Client: The target is a RAMA domain-containing protein from Actinomadura, possibly just one domain of it: MIGFGDDPNSVLRRLAGLNATVSPRVGNRVEDQPNEHKDGKLLPLIEAGRLRAGDMLIWRRPRKKETYRATVTERGCIRLEDGEVFTDPSPAAAKLAGQQTNGWDAWKFDGTKLNDLK

The starting design is an 85-residue minibinder: SNIEKEAEELARKLKEKLGESEEAEDMIEELKNNYAFLKQKYLEYSAAGGDDKFIELLKEQYGFTEKEAEIAFEAFKEVVEKNAQ

Co-folded model of the target and the binder:
């Protein structure tokens, strides 16, 4: 049962401890993804105009029959599909592969390796 | 760097052994891209007498068949031993 007779004005949001973007389903607190606001290793590529926040990175592994997707964050981090954010492409790839992995050569933007965008 | 040169040498040897089909290129690219890590694992397993462990790593982590992994192992051995310090 949904019991919400209140108008979500600014006062009620503050009293409920909600900020404007809080969502129990989507937004665990910023603490759950602390890397999202840190400077990531892709930031120089964004500053050079070679990537943009929101760009999709793809890593195809035909031998494993797997394809992984991620997005570039505003500060140059990598966000995986489960929401986890990494400052470096390699740890992001390593999580998915289950072992140390060169993410600069694994992740591609529009068919180009991140390492080749440098 | 020496690692990049060794990785390119590995790629050339694998092309000789596996050919240049799209499937072979995907295999070779992934091994080349991870050469530094795989060299470390090769040396670790070789020192422990566990050449089979390196072959199993290739099969499990990169999806190679037994024959493909054996071919890759031989190429790794050739490159690593040629460039040993």
């Amino acid at each position: 049962m949904i019991g919400f007779g209140d108008d979500p004005n600014s006062v009620l949001r503050r009293l409920a401890g909600l900020n404007a973007t809080v969502s129990p389903r989507v937004g665990n607190r910023v603490e759950d993804q602390p890397n999202e606001h840190k400077d990531g290793k892709l930031l120089p590529l964004i500053e050079a105009g070679r990537l943009r926040a929101g760009d999709m990175l793809i890593w195809r592994r035909p031998r494993k029959k797997e394809t992984y997707r991620a997005t570039v964050t505003e500060r140059g981090c990598i966000r995986l599909e489960d929401g986890e954010v990494f400052t470096d492409p390699s740890p992001a790839a390593a999580k998915l592969a289950g072992q140390q992995t060169n993410g600069w050569d694994a992740w591609k933007f529009d068919g180009t390796k991140l390492n080749d965008l440098k | 760097s020496n690692i990049e040169k060794e990785a390119e040498e590995l790629a050339r040897k694998l092309k000789e052994k596996l050919g240049e089909s799209e499937e072979a290129e995907d295999m070779i690219e992934e091994l080349k891209n991870n050469y530094a890590f795989l060299k470390q694992k090769y040396l670790e397993y070789s020192a422990a007498g566990g050449d089979d462990k390196f072959i199993e790593l290739l099969k499990e982590q990169y999806g190679f068949t037994e024959k493909e992994a054996e071919i890759a192992f031989e190429a790794f051995k050739e490159v690593v031993e040629k460039n040993a310090q």

How does it sit on the target?

Consultant: Every structure and binding effect we discuss is a computed prediction rather than a laboratory measurement. The binder leans mainly on its helix 2. There, E29 and E30 form salt bridges with target K113 and R61, respectively, N33 and N34 hydrogen bond to target N102, and F37 rests on target Q99 and Q100. Helix 3 adds contacts through E60, Q61 and Y62, while E68 in helix 4 pairs with target R63. Each step mutates the best design so far, which we call the template.

Client: The first step is G63I, at a binder loop glycine that only grazes target R63 and K64. Could it weaken the interaction?

Consultant: Yes, it is predicted to weaken it greatly. No reliable bound pose emerges, so the template stays. The glycine's faint contacts explain little, but a bulky, wholly nonpolar side chain may suit this loop poorly beside charged target residues.

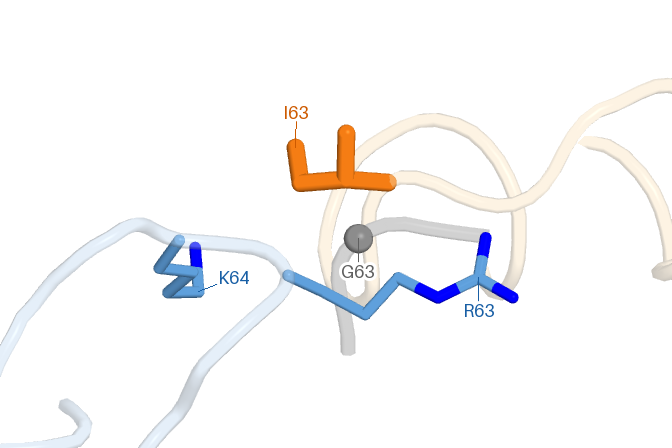
G63I beside target R63 and K64, with the old side chain in gray, the new one in orange and target residues in blue. Here and below, any dashes link polar atoms that lie close in one sampled model; some don't hold up in repeat predictions, and the text doesn't count them.

Client: Next come E30S, N34S and G63L. Binder E30 pairs with target R61, N34 bonds to the backbone of target N102, and G63 skims target R63 and K64. Does this variant show enhanced affinity over the template?

Consultant: No, predicted affinity is sharply diminished, and the binder's placement becomes uncertain. Serine may be too short to keep either polar contact, though the loss can't be assigned to any one mutation.

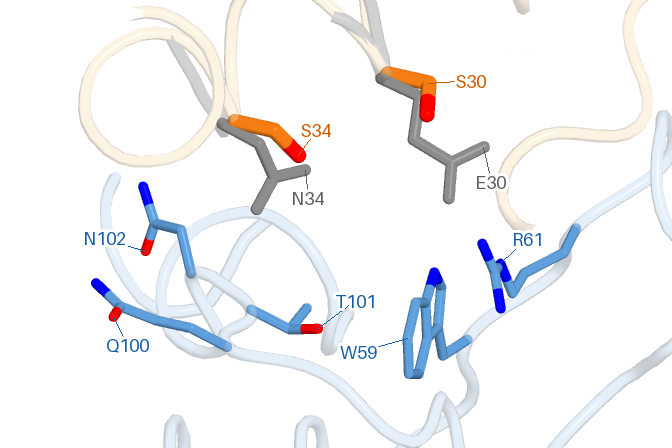
E30S and N34S laid onto the template's pose, near target R61 and N102.

Client: Take E30V, N33V and E60S. Binder E30 bridges to target R61, N33 touches target N102, D105 and K113, and E60 has a backbone hydrogen bond to target K64. Describe how this variant binds compared with the template.

Consultant: It is expected to bind far more weakly, with no dependable pose. Valine supplies neither a charge nor side-chain hydrogen bonds, so it plausibly leaves this polar patch unsatisfied. E60S may also contribute.

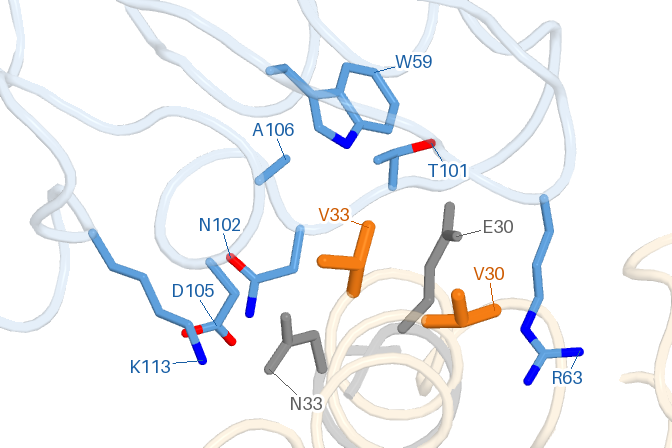
N33V and E30V with target W59, N102, D105 and K113.

Client: Binder M27, in helix 2, just brushes target R63. With M27F, is binding tightened or loosened?

Consultant: Loosened a great deal, by the look of the prediction, which offers no convincing complex. So light a contact doesn't explain that. Perhaps a rigid ring fits badly where methionine can bend.

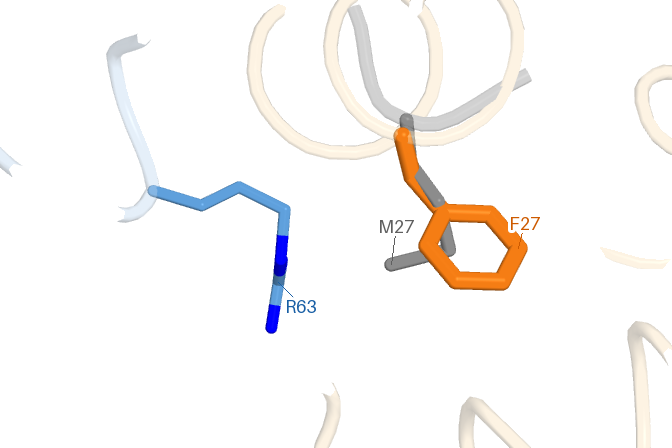
M27F next to target R63.

Client: E30D shortens the binder acid that pairs with target R61. Could that weaken the interaction?

Consultant: Yes, the computed interaction is much weaker, and the binder finds no clear seat. Aspartate keeps the charge but is one methylene shorter, which suggests that the salt bridge depends on reach as well. Its lower helix propensity could add to the cost.

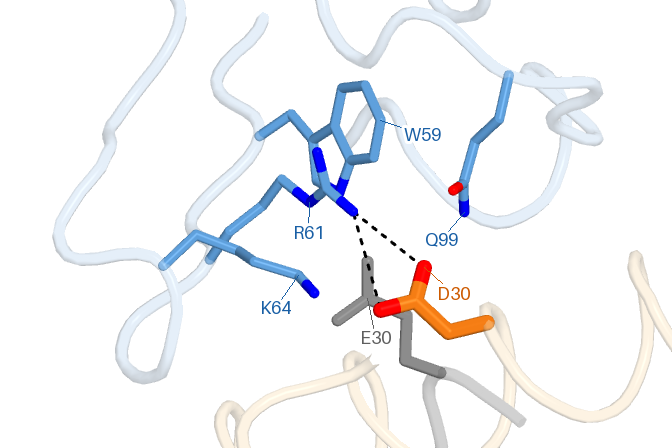
E30D among target W59, R61, K64 and Q99.

Client: Now D26N, N33R and G63W. Binder D26 lightly touches target P62, N33 meets target N102, D105 and K113, and G63 grazes target R63 and K64. Is affinity enhanced over the template?

Consultant: No, it is predicted to be greatly diminished, without a trustworthy pose. Arginine might pair with target D105, but it could also crowd the site or repel target K113. Tryptophan again puts nonpolar bulk in the binder's loop. The effects can't be separated.

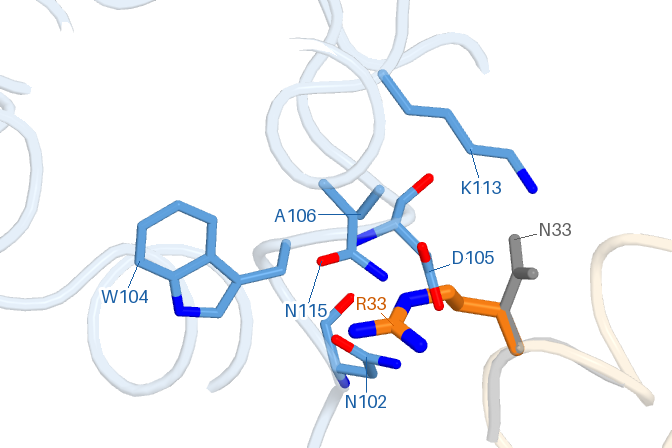
N33R laid onto the template's pose, near target N102, D105 and K113.

Client: Binder Q61, in helix 3, makes a backbone hydrogen bond to the target's R61 and lies against target Q99. How does the Q61R variant bind compared with the template?

Consultant: Far more weakly, according to the prediction, and its position is unresolved. A likely reason is repulsion, since this part of the target already carries positive charge on R61, R63 and K64.

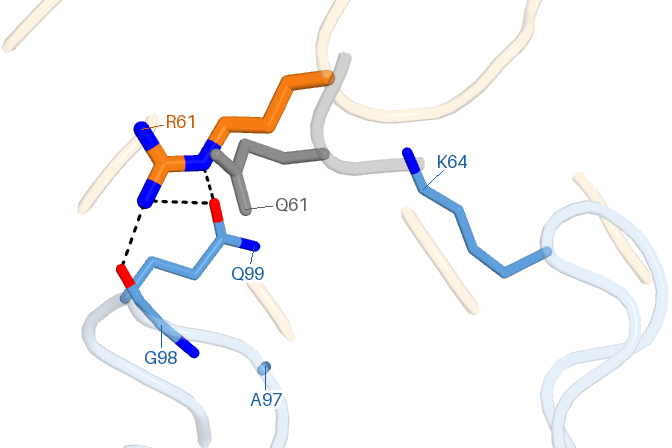
Binder mutation Q61R with target K64, A97, G98 and Q99.

Client: Consider N33S, Y62F and E68I. Binder N33 contacts target N102, D105 and K113, Y62 hydrogen bonds to target Q99, and E68 pairs with target R63. Is binding tightened or loosened?

Consultant: Modelled binding is severely loosened, with no settled arrangement, so the starting design remains the template. An amide, a phenolic hydroxyl and a charge disappear together. That may remove too much polar support, but it doesn't tell us which loss matters.

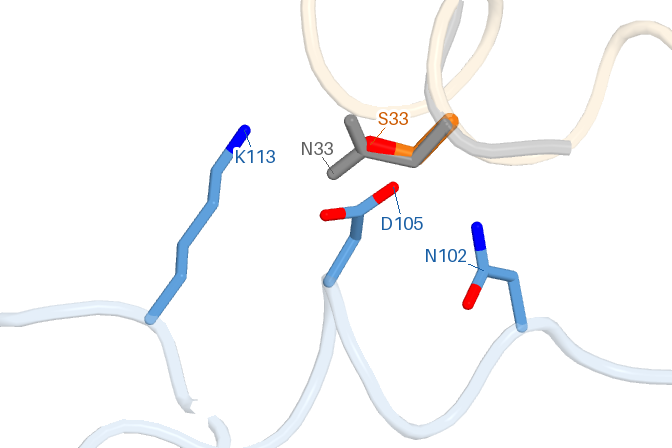
N33S laid onto the template's pose, beside target N102, D105 and K113.

Client: N34F replaces the binder asparagine that hydrogen bonds to the backbone of target N102. Could it weaken the interaction?

Consultant: Unlikely; it is predicted to strengthen it greatly, and this variant becomes the template. The new ring nestles against target W59, R61, A97, Q99 and T101. Even polar residues offer nonpolar surface along their side chains, and burying that beside a tryptophan probably outweighs the lost hydrogen bond.

Other contacts shift too. Binder N33 now bonds backbone to backbone with target N102 and rests on target A106, while binder E29 and N33 both release target K113. The predicted gain comes despite binder E8 approaching the like-charged target D105.

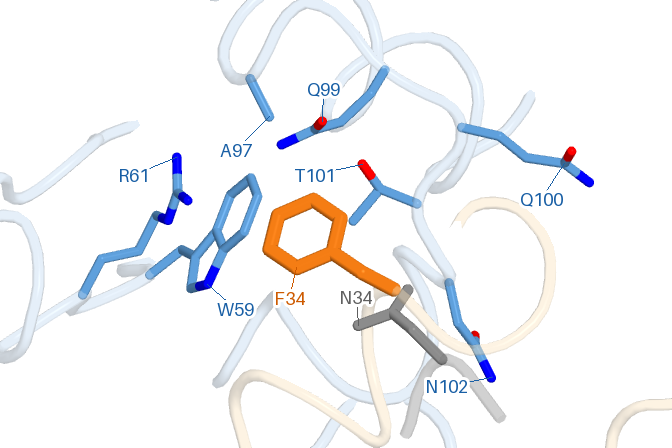
N34F among target W59, R61, A97, Q99, T101 and N102.

Client: On this template, binder E30 still pairs with target R61. Does the E30I variant show enhanced affinity?

Consultant: No, computed affinity is heavily diminished, and no credible pose remains. Isoleucine cannot form the salt bridge, which appears to matter even with binder F34 in place.

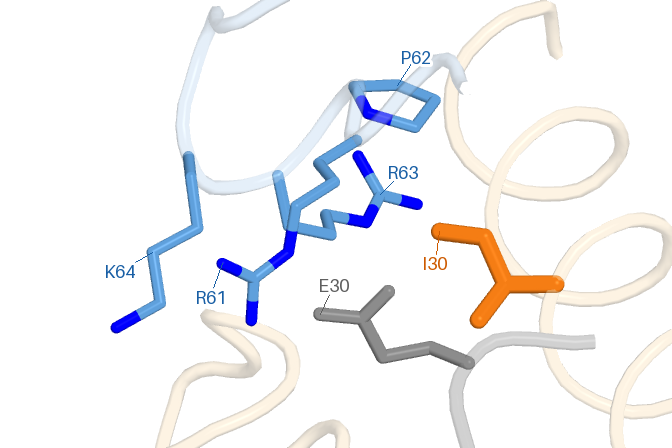
E30I near target R61, P62, R63 and K64.

Client: Binder A36, in helix 2, sits against target Q100. Describe how the A36I variant binds compared with the template.

Consultant: It is expected to bind much more weakly and can't be placed with confidence. Alanine may let the helix lie close to the target, where a larger, branched side chain would hold it away.

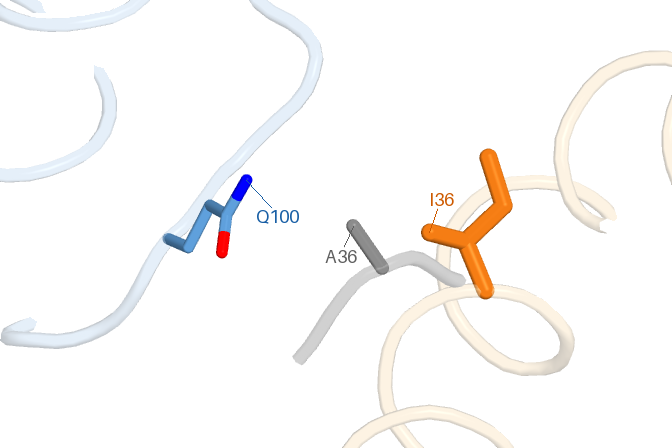
A36I laid onto the template's pose, beside target Q100.

Client: Next are E29H, F34Y and F64N. Binder E29 now pairs with target K108, F34 covers the patch around target W59, and loop residue F64 leans on target R63. Is binding tightened or loosened?

Consultant: Greatly loosened, going by the prediction, with no well-defined complex. Tyrosine's hydroxyl may be hard to bury in that patch, but losing the salt bridge or the loop's packing could equally be responsible.

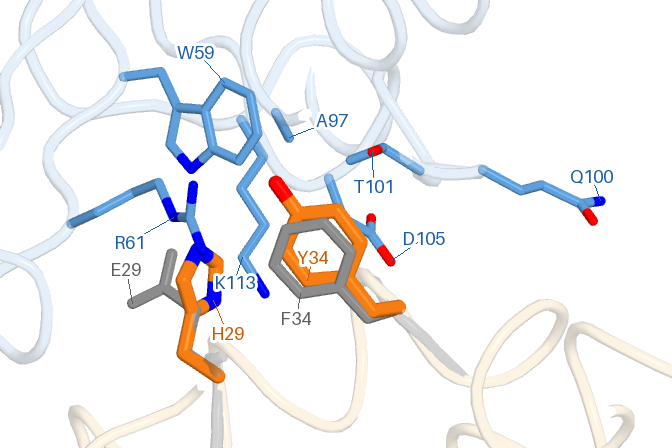
F34Y and E29H laid onto the template's pose, with target W59, R61, D105 and K113.

Client: What about K32R, F34T and F64Q? Binder K32 pairs with target D105 while lying near the like-charged target K113. F34 occupies the target's W59 patch, and F64 rests on target R63. Could these weaken the interaction?

Consultant: Yes, a large weakening is predicted, and the pose becomes unreliable. Threonine is probably too small to cover the surface the ring buries, although the other mutations prevent a firm attribution.

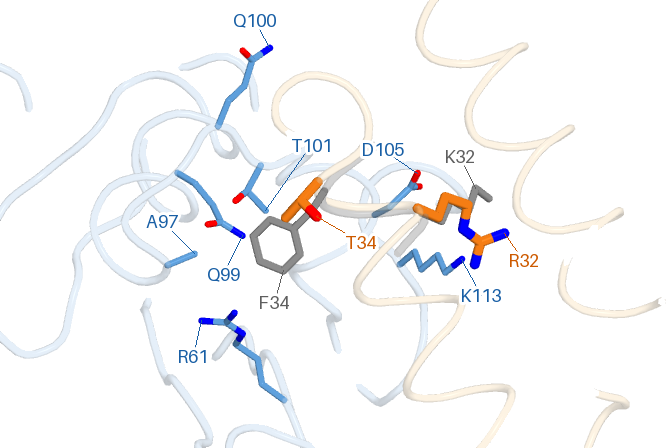
F34T and K32R with target R61, T101, D105 and K113.

Client: Binder F37, in helix 2, lies against target Q99. Does F37Q enhance affinity over the template?

Consultant: No, predicted affinity is comparable, so the template keeps F37. The glutamine still rests on target Q99 and adds a hydrogen bond to the backbone of target Q100. Binder Y62 gains packing against target Q99, while binder N33 and A36 lose theirs against target D105 and Q100, respectively. The gains and losses seem to cancel.

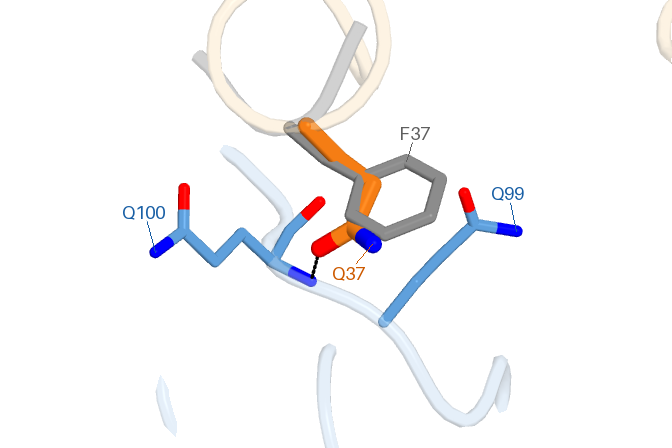
F37Q beside target Q99 and Q100.

Client: Now L18A, F34N and A75V. Binder L18 in helix 1 and A75 in helix 4 have no lasting target contact, while F34 sits in the target's W59 patch. How does this variant bind compared with the template?

Consultant: Its modelled binding is far weaker, with no secure placement. Restoring asparagine presumably gives up the ring's packing, consistent with the earlier N34F step. The other mutations might also disturb the binder's own fold.

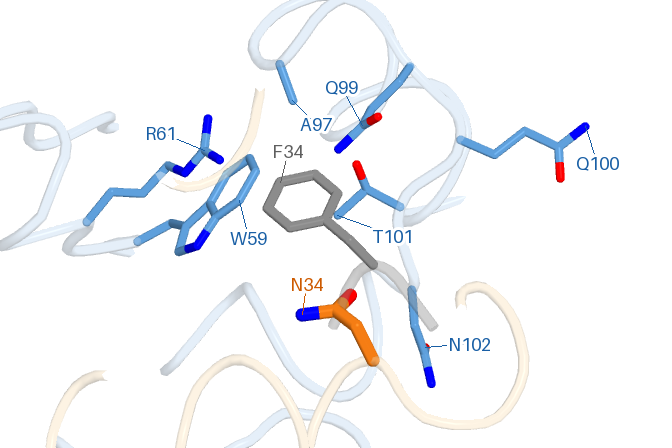
F34N among target W59, R61, A97, Q99, T101 and N102.

Client: With F37H, again replacing the binder ring that rests on target Q99, is binding tightened or loosened?

Consultant: Seemingly neither, in the prediction, and the template is unchanged. Histidine keeps the packing against target Q99 and hydrogen bonds to it as well. Together with F37Q, this suggests that polar and nonpolar side chains can both cover that glutamine, and that an extra hydrogen bond, competing with water, buys little.

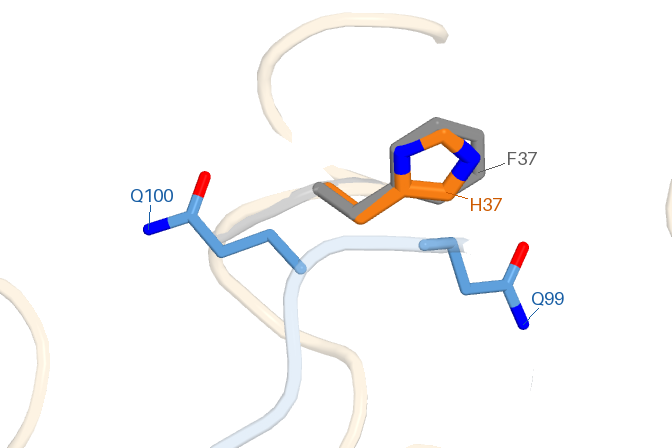
F37H beside target Q99 and Q100.

Client: Take I55V, Y62F and G63K. In the binder's helix 3, I55 makes no persistent target contact and Y62 hydrogen bonds to target Q99. G63 just brushes target R63. Could these weaken the interaction?

Consultant: Unlikely; they are predicted to strengthen it, and all are carried forward. Binder V55 still has no lasting target contact, and F62 gives up the hydrogen bond, only grazing target R61 and R63. Binder K63 lies against target R63, and binder E30 adds packing against target R61.

Despite the like charges, lysine's flexible carbon chain may pack along the arginine while its tip stays in water, an option the nonpolar replacements lack. But those appear on a different template, and no variant isolates which mutation helps here.

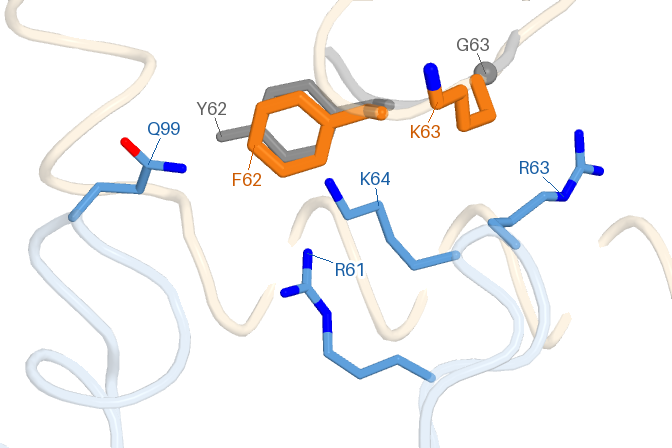
Binder mutations Y62F and G63K with target R61, R63, K64 and Q99.

Client: Which design comes out best overall?

Consultant: The one carrying N34F, I55V, Y62F and G63K. It is predicted to bind far better than the start, with a confidently modelled interface.

Its sequence is: SNIEKEAEELARKLKEKLGESEEAEDMIEELKNFYAFLKQKYLEYSAAGGDDKFVELLKEQFKFTEKEAEIAFEAFKEVVEKNAQ

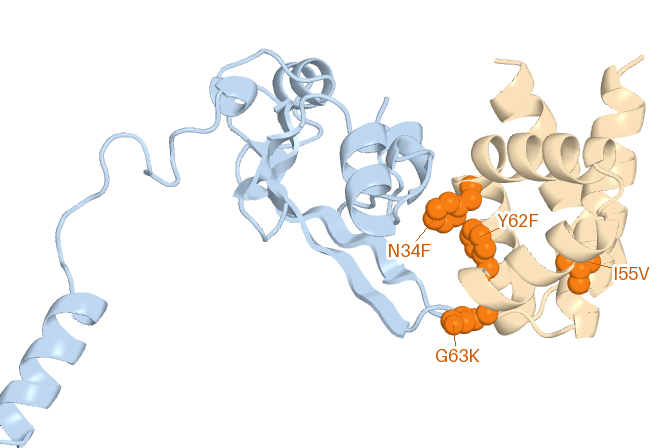
The whole final complex, with the target in pale blue, the binder in pale orange and side chains that differ from the start as orange spheres.

Client: So what does this target want from a binder?

Consultant: The predictions favor a helix carrying phenylalanine at binder position 34, buried against target W59, R61, A97, Q99 and T101, and glutamate at 30, with the charge and reach to pair with target R61. They favor a small residue at 36, against target Q100, whereas 37 accepts phenylalanine, glutamine or histidine over target Q99.

The best design also keeps binder N33 against target N102 and A106, binder E29 paired with target K108, and binder K63, F64 and E68 gathered around target R63. Their individual worth is less certain, since the evidence comes from combined mutations.

On the binder, the predictions argue against shortening or removing the acid at 30, giving up the phenylalanine at 34, or placing phenylalanine at 27, isoleucine at 36, arginine at 61 or a bulky, wholly nonpolar side chain at 63.